Substitutions in a minibinder against a Bacteroidales ECF sigma factor

The starting design is an 80-residue helical minibinder that rests its third and fourth helices against the target, an RNA polymerase sigma-70 factor of the ECF subfamily from Bacteroidales. Every structure and binding outcome described here is computed, and none is measured.

Target sequence: MDLQQFEIKILPLKNKIYRLAKALLNNTNEAEDAVQDIYLKLWSSRKELEKAENLTALTLQIARNHCIDRIRSRNRVQFSDLIDNDESFSSEPSPYEQTEQKDLVKNVKQLISELPEQQRIVIHLRDVEGLEMDEIAAITGMTENAIKVYLSRARQSIRKSFLGK

Starting binder sequence: MSREGLEALRRVAERARERLDSASDEEIAEFKEEFKEAVRDDPDLAFLIRVLLYGGPTSAREALREVVMAVEIYLREEEQ

Modelled complex:
């Protein structure tokens, strides 16, 4: 597969890659940087992409793995640079601590960002991207039963927070 | 969302508001499909509606009341 064929196959997936990166990294600048790194990884894997039975699933698997690696690497650097800080993850503001949330859609997106990682990726892939259970399993390495459990938990958490319960 | 999409969504919400307390199970299933169709071209609203429809141990009727509420808030925001 040459560069032109690669771009034709991957260009339609660029927005899906970005949305997944933003959902996992929770930061616009980091997501943009990650997309460029993901493009390089996809180019390196172009022979496998050419043979893939499901190009979208393999592409998003590579993208997800890269984003997870960025999260883990960033946490190690921050931890090694700081004195022990047990409370860094418990101090995130909740949606109910926001003083003025006027946009229904913006409120829901904030609630997604506060989900645990496994719940966040599963609800994104199923309810935002519309992928089927077998595609999500291929992307995440989870069983379909685990996906169903995480999806049910994620939806319930968002619904409860949205309704103020 | 297009003006035509917003108008279609408004009509479904108004009918649901009037009918939902007395609707049969068949009418409730039809409302679920109508809402999903009306928001198909707005990914963010479609996401919220799916969370409300499928995100709890609630009856389909209760889930649709929550959808109507969310749609009415959305429509007021679009009018401003």
């Amino acid at each position: 597969m040459d560069l032109q064929q690669f771009e034709i196959k991957i260009l339609p997936l660029k927005n899906k890659i970005y949305r997944l990166a933003k959902a996992l990294l929770n930061n616009t600048n980091e997501a943009e940087d990650a997309v460029q790194d993901i493009y390089l990884k996809l180019w390196s894997s172009r022979k496998e992409l050419e043979k893939a039975e499901n190009l979208t699933a393999l592409t998003l698997q590579i993208a997800r793995n890269h984003c997870i690696d960025r999260i883990r690497s960033r946490n190690r650097v921050q931890f090694s640079d700081l004195i022990d800080n047990d409370e860094s993850f418990s101090s995130e503001p909740s949606p109910y601590e926001q003083t003025e949330q006027k946009d229904l859609v913006k409120n829901v997106k904030q609630l997604i960002s506060e989900l645990p990682e496994q719940q966040r990726i599963v609800i994104h892939l199923r309810d935002v991207e519309g992928l089927e259970m077998d595609e999500i399993a291929a992307i995440t390495g989870m069983t379909e039963n685990a996906i169903k459990v995480y999806l049910s938990r994620a939806r319930q958490s968002i619904r409860k927070s949205f309704l103020g319960k | 969302m297009s003006r035509e999409g917003l108008e279609a969504l408004r009509r479904v919400a108004e009918r649901a508001r009037e009918r939902l307390d007395s609707a049969s199970d068949e009418e409730i299933a039809e409302f679920k499909e109508e809402f999903k169709e009306a928001v198909r071209d707005d990914p963010d609203l479609a996401f919220l509606i799916r969370v409300l429809l499928y995100g709890g141990p609630t009856s389909a009727r209760e889930a649709l009341r929550e959808v109507v509420m969310a749609v009415e808030i959305y429509l007021r925001e679009e009018e401003q």

Helix 3 of the binder lies along a largely hydrophobic surface. Its F47 meets target V108, I112, I123, D127 and V128, while L48 covers target L104, V108 and F162. Binder V51 sits against target R155, I158 and R159, with L52 on F162 and Y54 on R155. Near the start of this helix, binder D44 touches target V105 and forms a salt bridge with K109. From helix 4, E66 pairs with target R159, A70 and I73 rest on target F162 and L104, and E77 hydrogen-bonds to the target backbone at L104.

The first mutant, D44F, is predicted to strengthen binding. Binder position 44 gives up its salt bridge with target K109, and the new ring lies against K109 and I112. Elsewhere, binder P43, R50 and L52 pick up contacts with target R19, D127 and L163, respectively. A plausible reading is that this spot, lined by aliphatic side chains and the hydrocarbon stem of a lysine, suits a nonpolar residue better than a carboxylate. D44F becomes the running best.

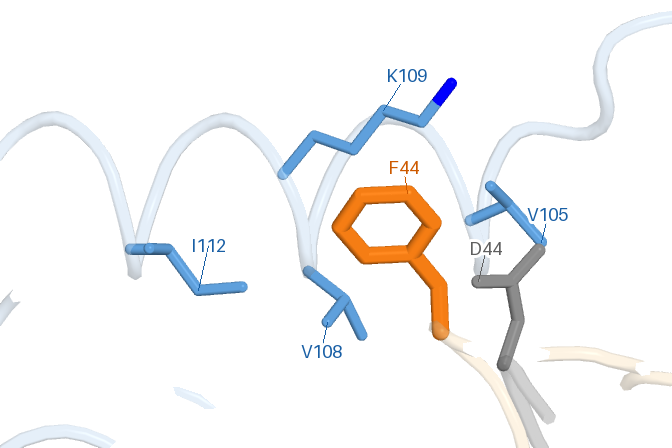
D44F beside target V105, V108, K109 and I112, with the old side chain in gray, the new one in orange and target residues in blue. These views use one predicted model apiece and draw its polar contacts as dashes; some don't hold up in repeat predictions, and the text doesn't count them.

With E66V/Q80N, predicted binding is much weaker. In the running best, binder E66 forms a salt bridge with target R159 and touches L163, whereas the terminal Q80 only grazes target K102. The mutant cannot be placed reliably on the target, so its contacts are unknown. Valine cannot pair with arginine and is a poorer helix former than glutamate, which makes E66V the likelier cause, although the two substitutions are not separated. Both are dropped.

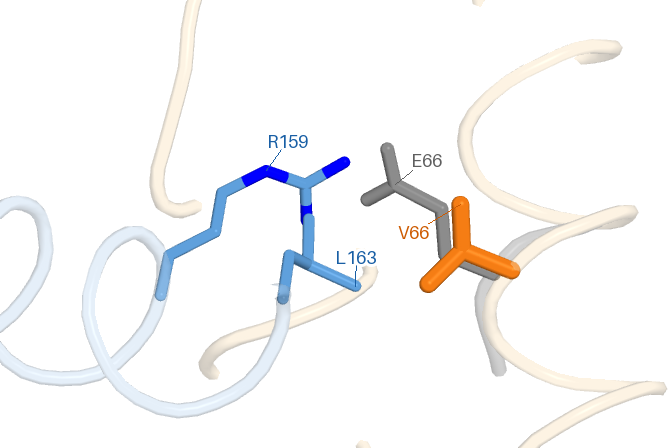
E66V, shown with target R159 and L163.

E77Q/E78Y is predicted to weaken binding. Binder E77 lies against target K102 and D103 and hydrogen-bonds to the backbone there and at L104, while Q77 only brushes these residues. At binder position 78, a faint contact with K102 gives way to a tyrosine with no consistent partner. Glutamine removes the like-charge pairing with D103, but a carboxylate is the better acceptor for backbone NH groups where a target helix begins, and that may matter more. The running best keeps both glutamates.

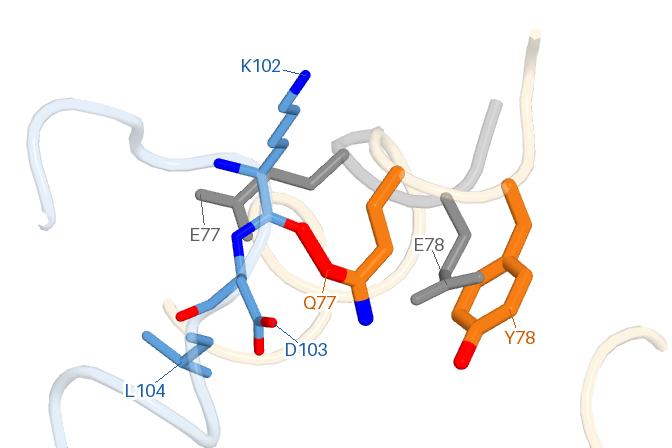
E77Q and E78Y near target K102, D103 and L104.

For Y54I/I73L, the prediction is far weaker binding. Beforehand, binder Y54 leans on target R155 and binder I73 lightly touches target L104; afterwards there is no trustworthy model of the complex. Isoleucine cannot offer arginine the flat aromatic face that tyrosine does, and leucine moves the branch point at position 73. Either could contribute, and neither is kept.

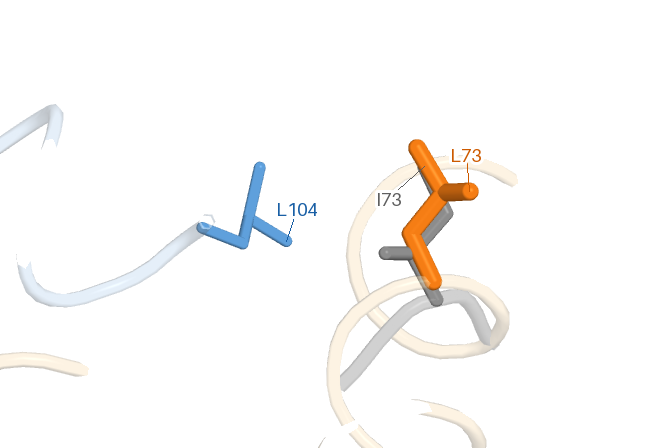
I73L next to target L104.

R50L, on its own, is predicted to weaken binding greatly. Binder R50 lies against target D127, and the leucine mutant has no dependable bound arrangement to inspect. The substitution removes a positive charge and hydrogen-bond donors from beside an acidic residue, so this edge of the site probably needs a polar partner. R50 stays.

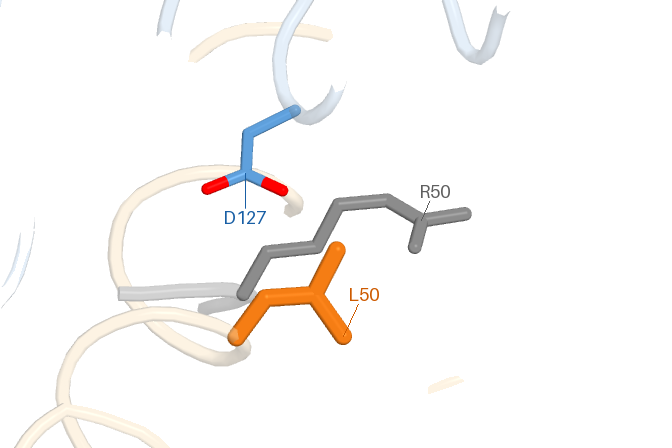
R50L alongside target D127.

F47I is predicted to strengthen binding greatly. The binder's phenylalanine spreads across target V108, I112, I123, D127, V128 and I158, while isoleucine confines itself to I112, I123 and V128. Binder R50 now hydrogen-bonds to the backbone of target D127, binder P43 reaches V128, and binder Y74 reaches V105. Meanwhile, binder L48 loses touch with target L104 and V108, and Y54 with R155. The ring may have been too bulky for this aliphatic pocket, with the smaller side chain letting the helix settle differently. The running best is now D44F/F47I.

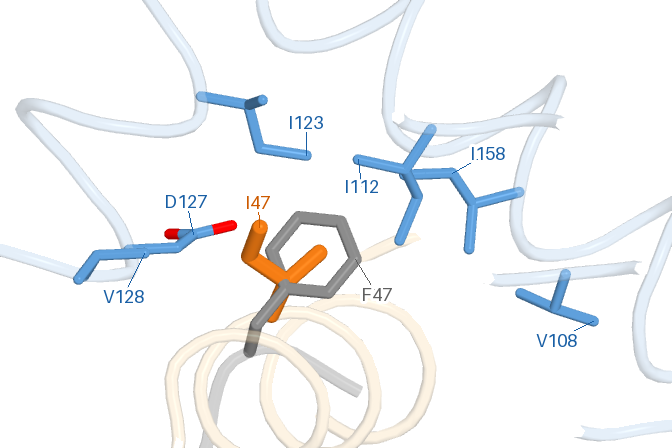
F47I among target V108, I112, I123, D127, V128 and I158.

L20V leaves predicted binding about the same. This position is in helix 1 of the binder, and neither leucine nor valine makes a lasting contact with the target, which fits the lack of effect. L20 is retained.

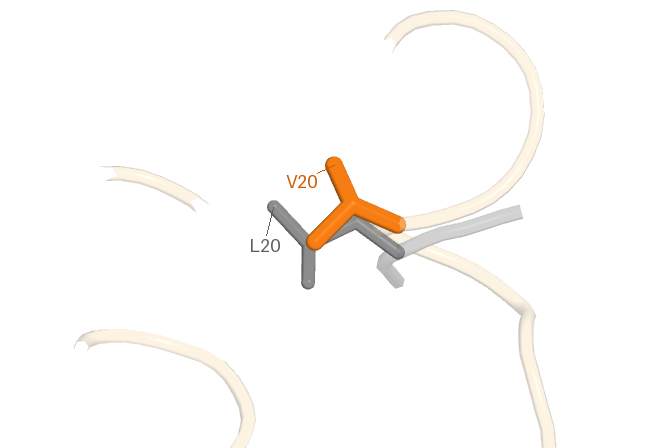
L20V, with no target residue near enough to be drawn.

With F44D/L52M, predicted binding is far weaker. Binder F44 covers target V105, V108, K109 and I112; aspartate restores the salt bridge to K109 and still touches V105, but leaves V108 and I112. Binder M52 meets target F162 and L163 just as leucine does. Binder L48 and Y54 regain L104 and R155, while A70 loses F162 and E77 loses V105. The result agrees with the earlier preference for a nonpolar residue at 44, though the more flexible methionine may share the cost. The pair is discarded.

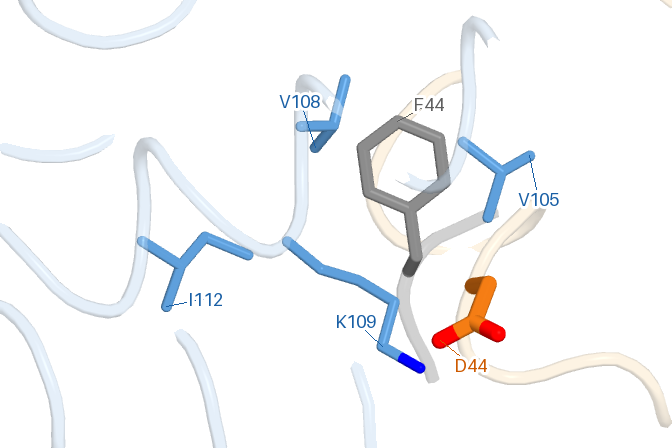
F44D facing target V105, V108, K109 and I112.

F44Y is predicted to weaken binding. Tyrosine touches the same target residues as phenylalanine: V105, V108, K109 and I112. Binder L48 recovers L104 and V108, and binder E77 shifts toward K102, losing its contact and backbone hydrogen bond with V105. The added hydroxyl may be awkward in this mostly nonpolar spot, but the local contacts do not explain the difference. The running best is unchanged.

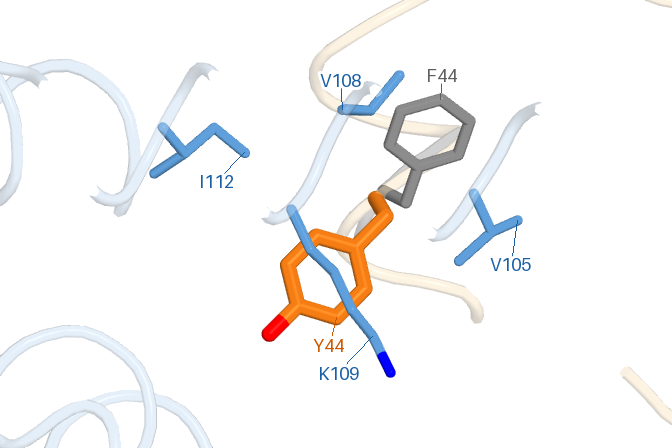
F44Y with target V105, V108, K109 and I112.

Predicted binding is also weaker for F44W. Tryptophan keeps target V105, K109 and I112 but loses V108. Binder E77 again parts from V105, while L48 regains L104 and V108 and Y54 regains R155. Together with the tyrosine result, this suggests there is little room for a ring larger than phenylalanine's. Tryptophan is not adopted.

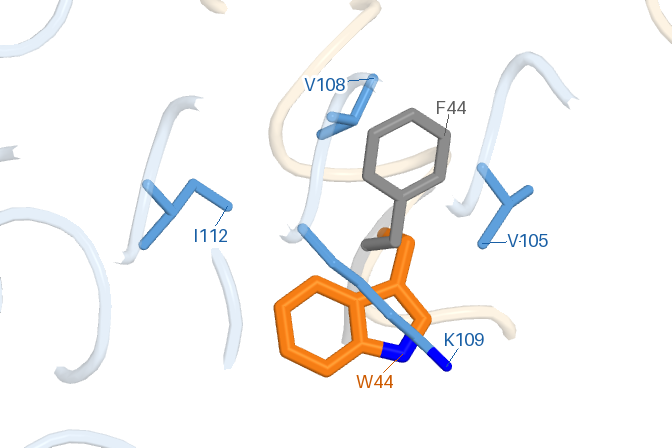
F44W with target V105, V108, K109 and I112.

F44A/V51A is predicted to strengthen binding. Of the target residues that binder F44 covers, A44 touches only V108. Binder A51 keeps target R155 and I158 and lets go of R159. Binder L45 comes onto target V105, and L48 returns to L104 and V108, while the R50 hydrogen bond to D127 and the E77 links to V105 disappear. Smaller side chains may let helix 3 seat more snugly, and alanine also favors a helix, but neither substitution can be credited separately. The changes at L48 and E77 cannot be the whole explanation, since they also occur with F44Y and F44W. The running best now carries A44, I47 and A51.

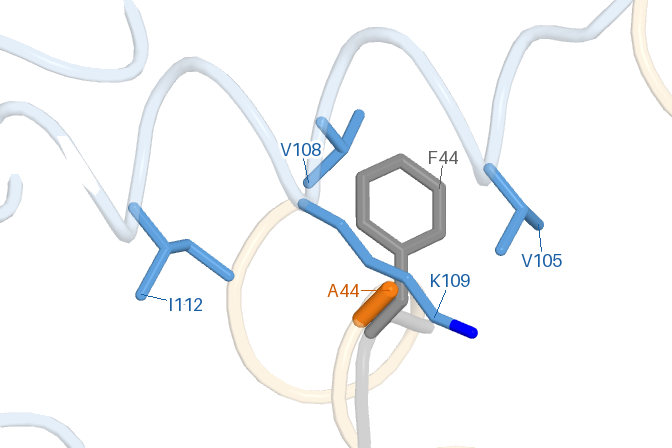
F44A beside target V105, V108, K109 and I112.

E66D/M69T makes little difference to predicted binding. The shorter binder D66 still touches target L163 but no longer forms the salt bridge with R159, and binder L52 also loses R159. Binder M69 only skims target F162 and L163, and threonine has no regular contact. The salt bridge therefore seems dispensable here, so its loss alone may not account for the E66V/Q80N result. Neither substitution is carried forward.

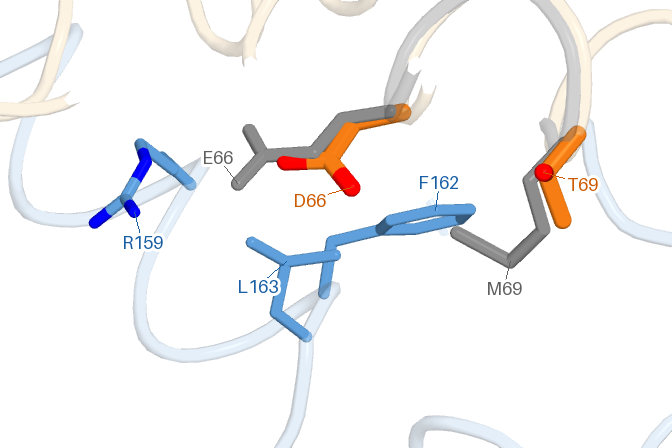
E66D and M69T near target R159, F162 and L163.

With G55E, predicted binding is essentially unchanged. Binder G55, in the loop after helix 3, makes only glancing contact with target R155, Q156 and R159. Glutamate lies against S152, R155 and Q156 and hydrogen-bonds to S152 and Q156. Such bonds at the rim of an interface compete with water, which may be why they bring no clear gain. G55 remains.

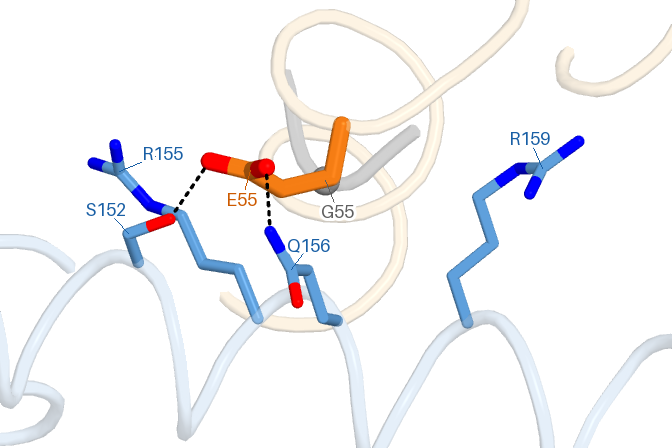
G55E beside target S152, R155, Q156 and R159.

E66D/A70G also leaves predicted binding about level. This time binder D66 forms salt bridges with target R159 and K165 and keeps L163, while G70 only brushes the F162 that alanine rests on. Binder P57, M69 and I73 gain contacts with target R159, L163 and K106, respectively, as L45, L48 and L52 lose V105, L104 and F162. The gains and losses may offset each other, and the running best stands.

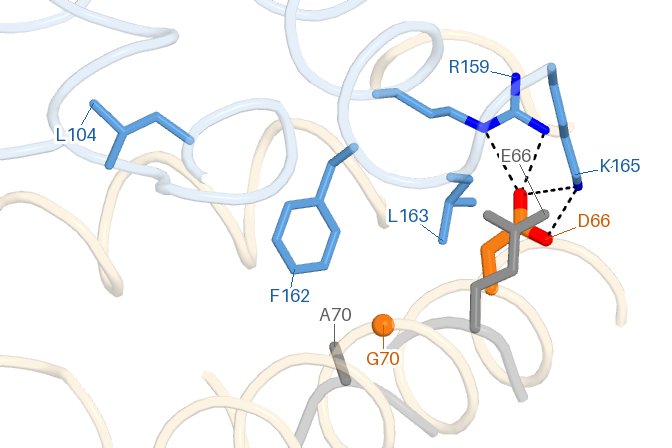
E66D and A70G with target L104, R159, F162, L163 and K165.

P43T has no clear effect on predicted binding. At the start of binder helix 3, threonine touches target V128 just as proline does, so either compact side chain appears adequate. P43 is kept.

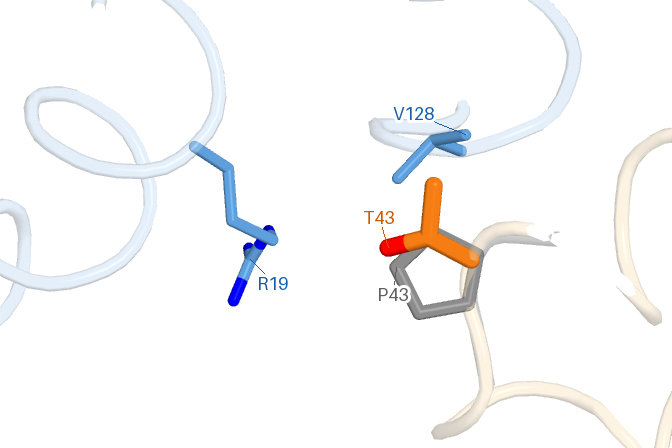
P43T near target R19 and V128.

For G55T, predicted binding stays much the same. Threonine makes fuller contact with target R155 and Q156 than glycine does, binder I47 gains target I158, and binder E66 loses L163. As with glutamate, the loop seems to accept a side chain without profiting from it, and the substitution is left out.

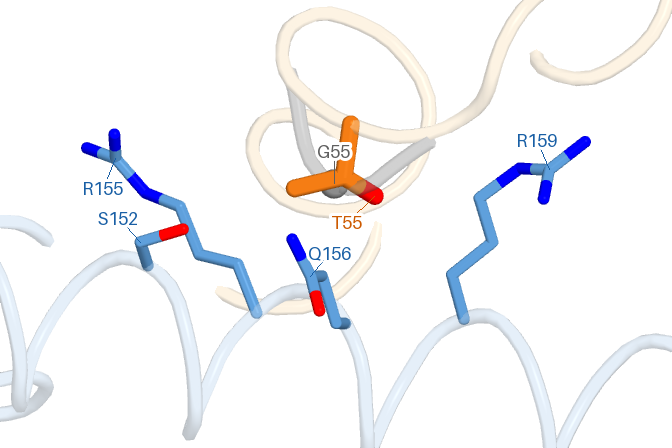
G55T beside target S152, R155, Q156 and R159.

G56A is predicted to leave binding about where it is. The added methyl group turns a faint touch between the binder loop and target R159 into a firmer one, probably too small and peripheral a change to matter. G56 stays.

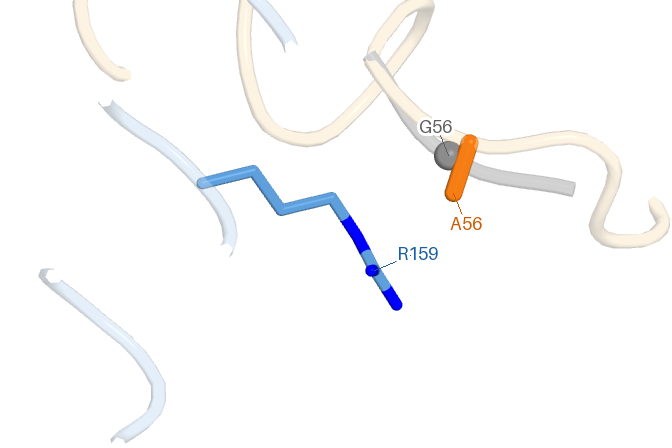
G56A next to target R159.

The best design overall is D44A/F47I/V51A relative to the start. Its interface is modelled with confidence, and its predicted binding is much stronger than that of the starting design.

Final binder sequence: MSREGLEALRRVAERARERLDSASDEEIAEFKEEFKEAVRDDPALAILIRALLYGGPTSAREALREVVMAVEIYLREEEQ

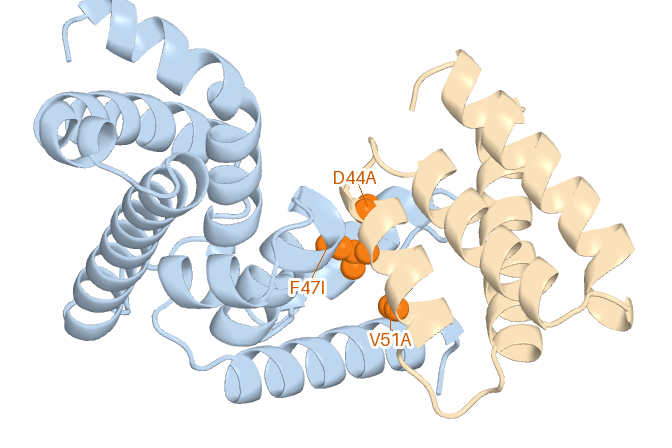
The whole final complex, with the target in pale blue, the binder in pale orange and the side chains that differ from the start as orange spheres.

The predictions favor a binder whose helix 3 presents compact nonpolar side chains to this target. The clearest preference is for isoleucine over phenylalanine at binder 47, facing target I112, I123 and V128. Alanines at 44 and 51, favored as a pair, face V108 and R155/I158, while leucines at 45, 48 and 52 cover V105, L104, V108, F162 and L163. Around this core, the favored design keeps R50 beside target D127, Y54 on R155, an acidic residue at 66 near R159, and E77 against the backbone at D103 and L104, with A70, I73 and Y74 adding nonpolar contact from helix 4.

The predictions disfavor aspartate, tyrosine or tryptophan at 44 and leucine at 50, as well as the combinations E66V/Q80N, Y54I/I73L and E77Q/E78Y. Extra contacts from loop positions 55 and 56 bring no clear predicted benefit, so the fit of helix 3 appears to matter more than how much of the target the binder touches.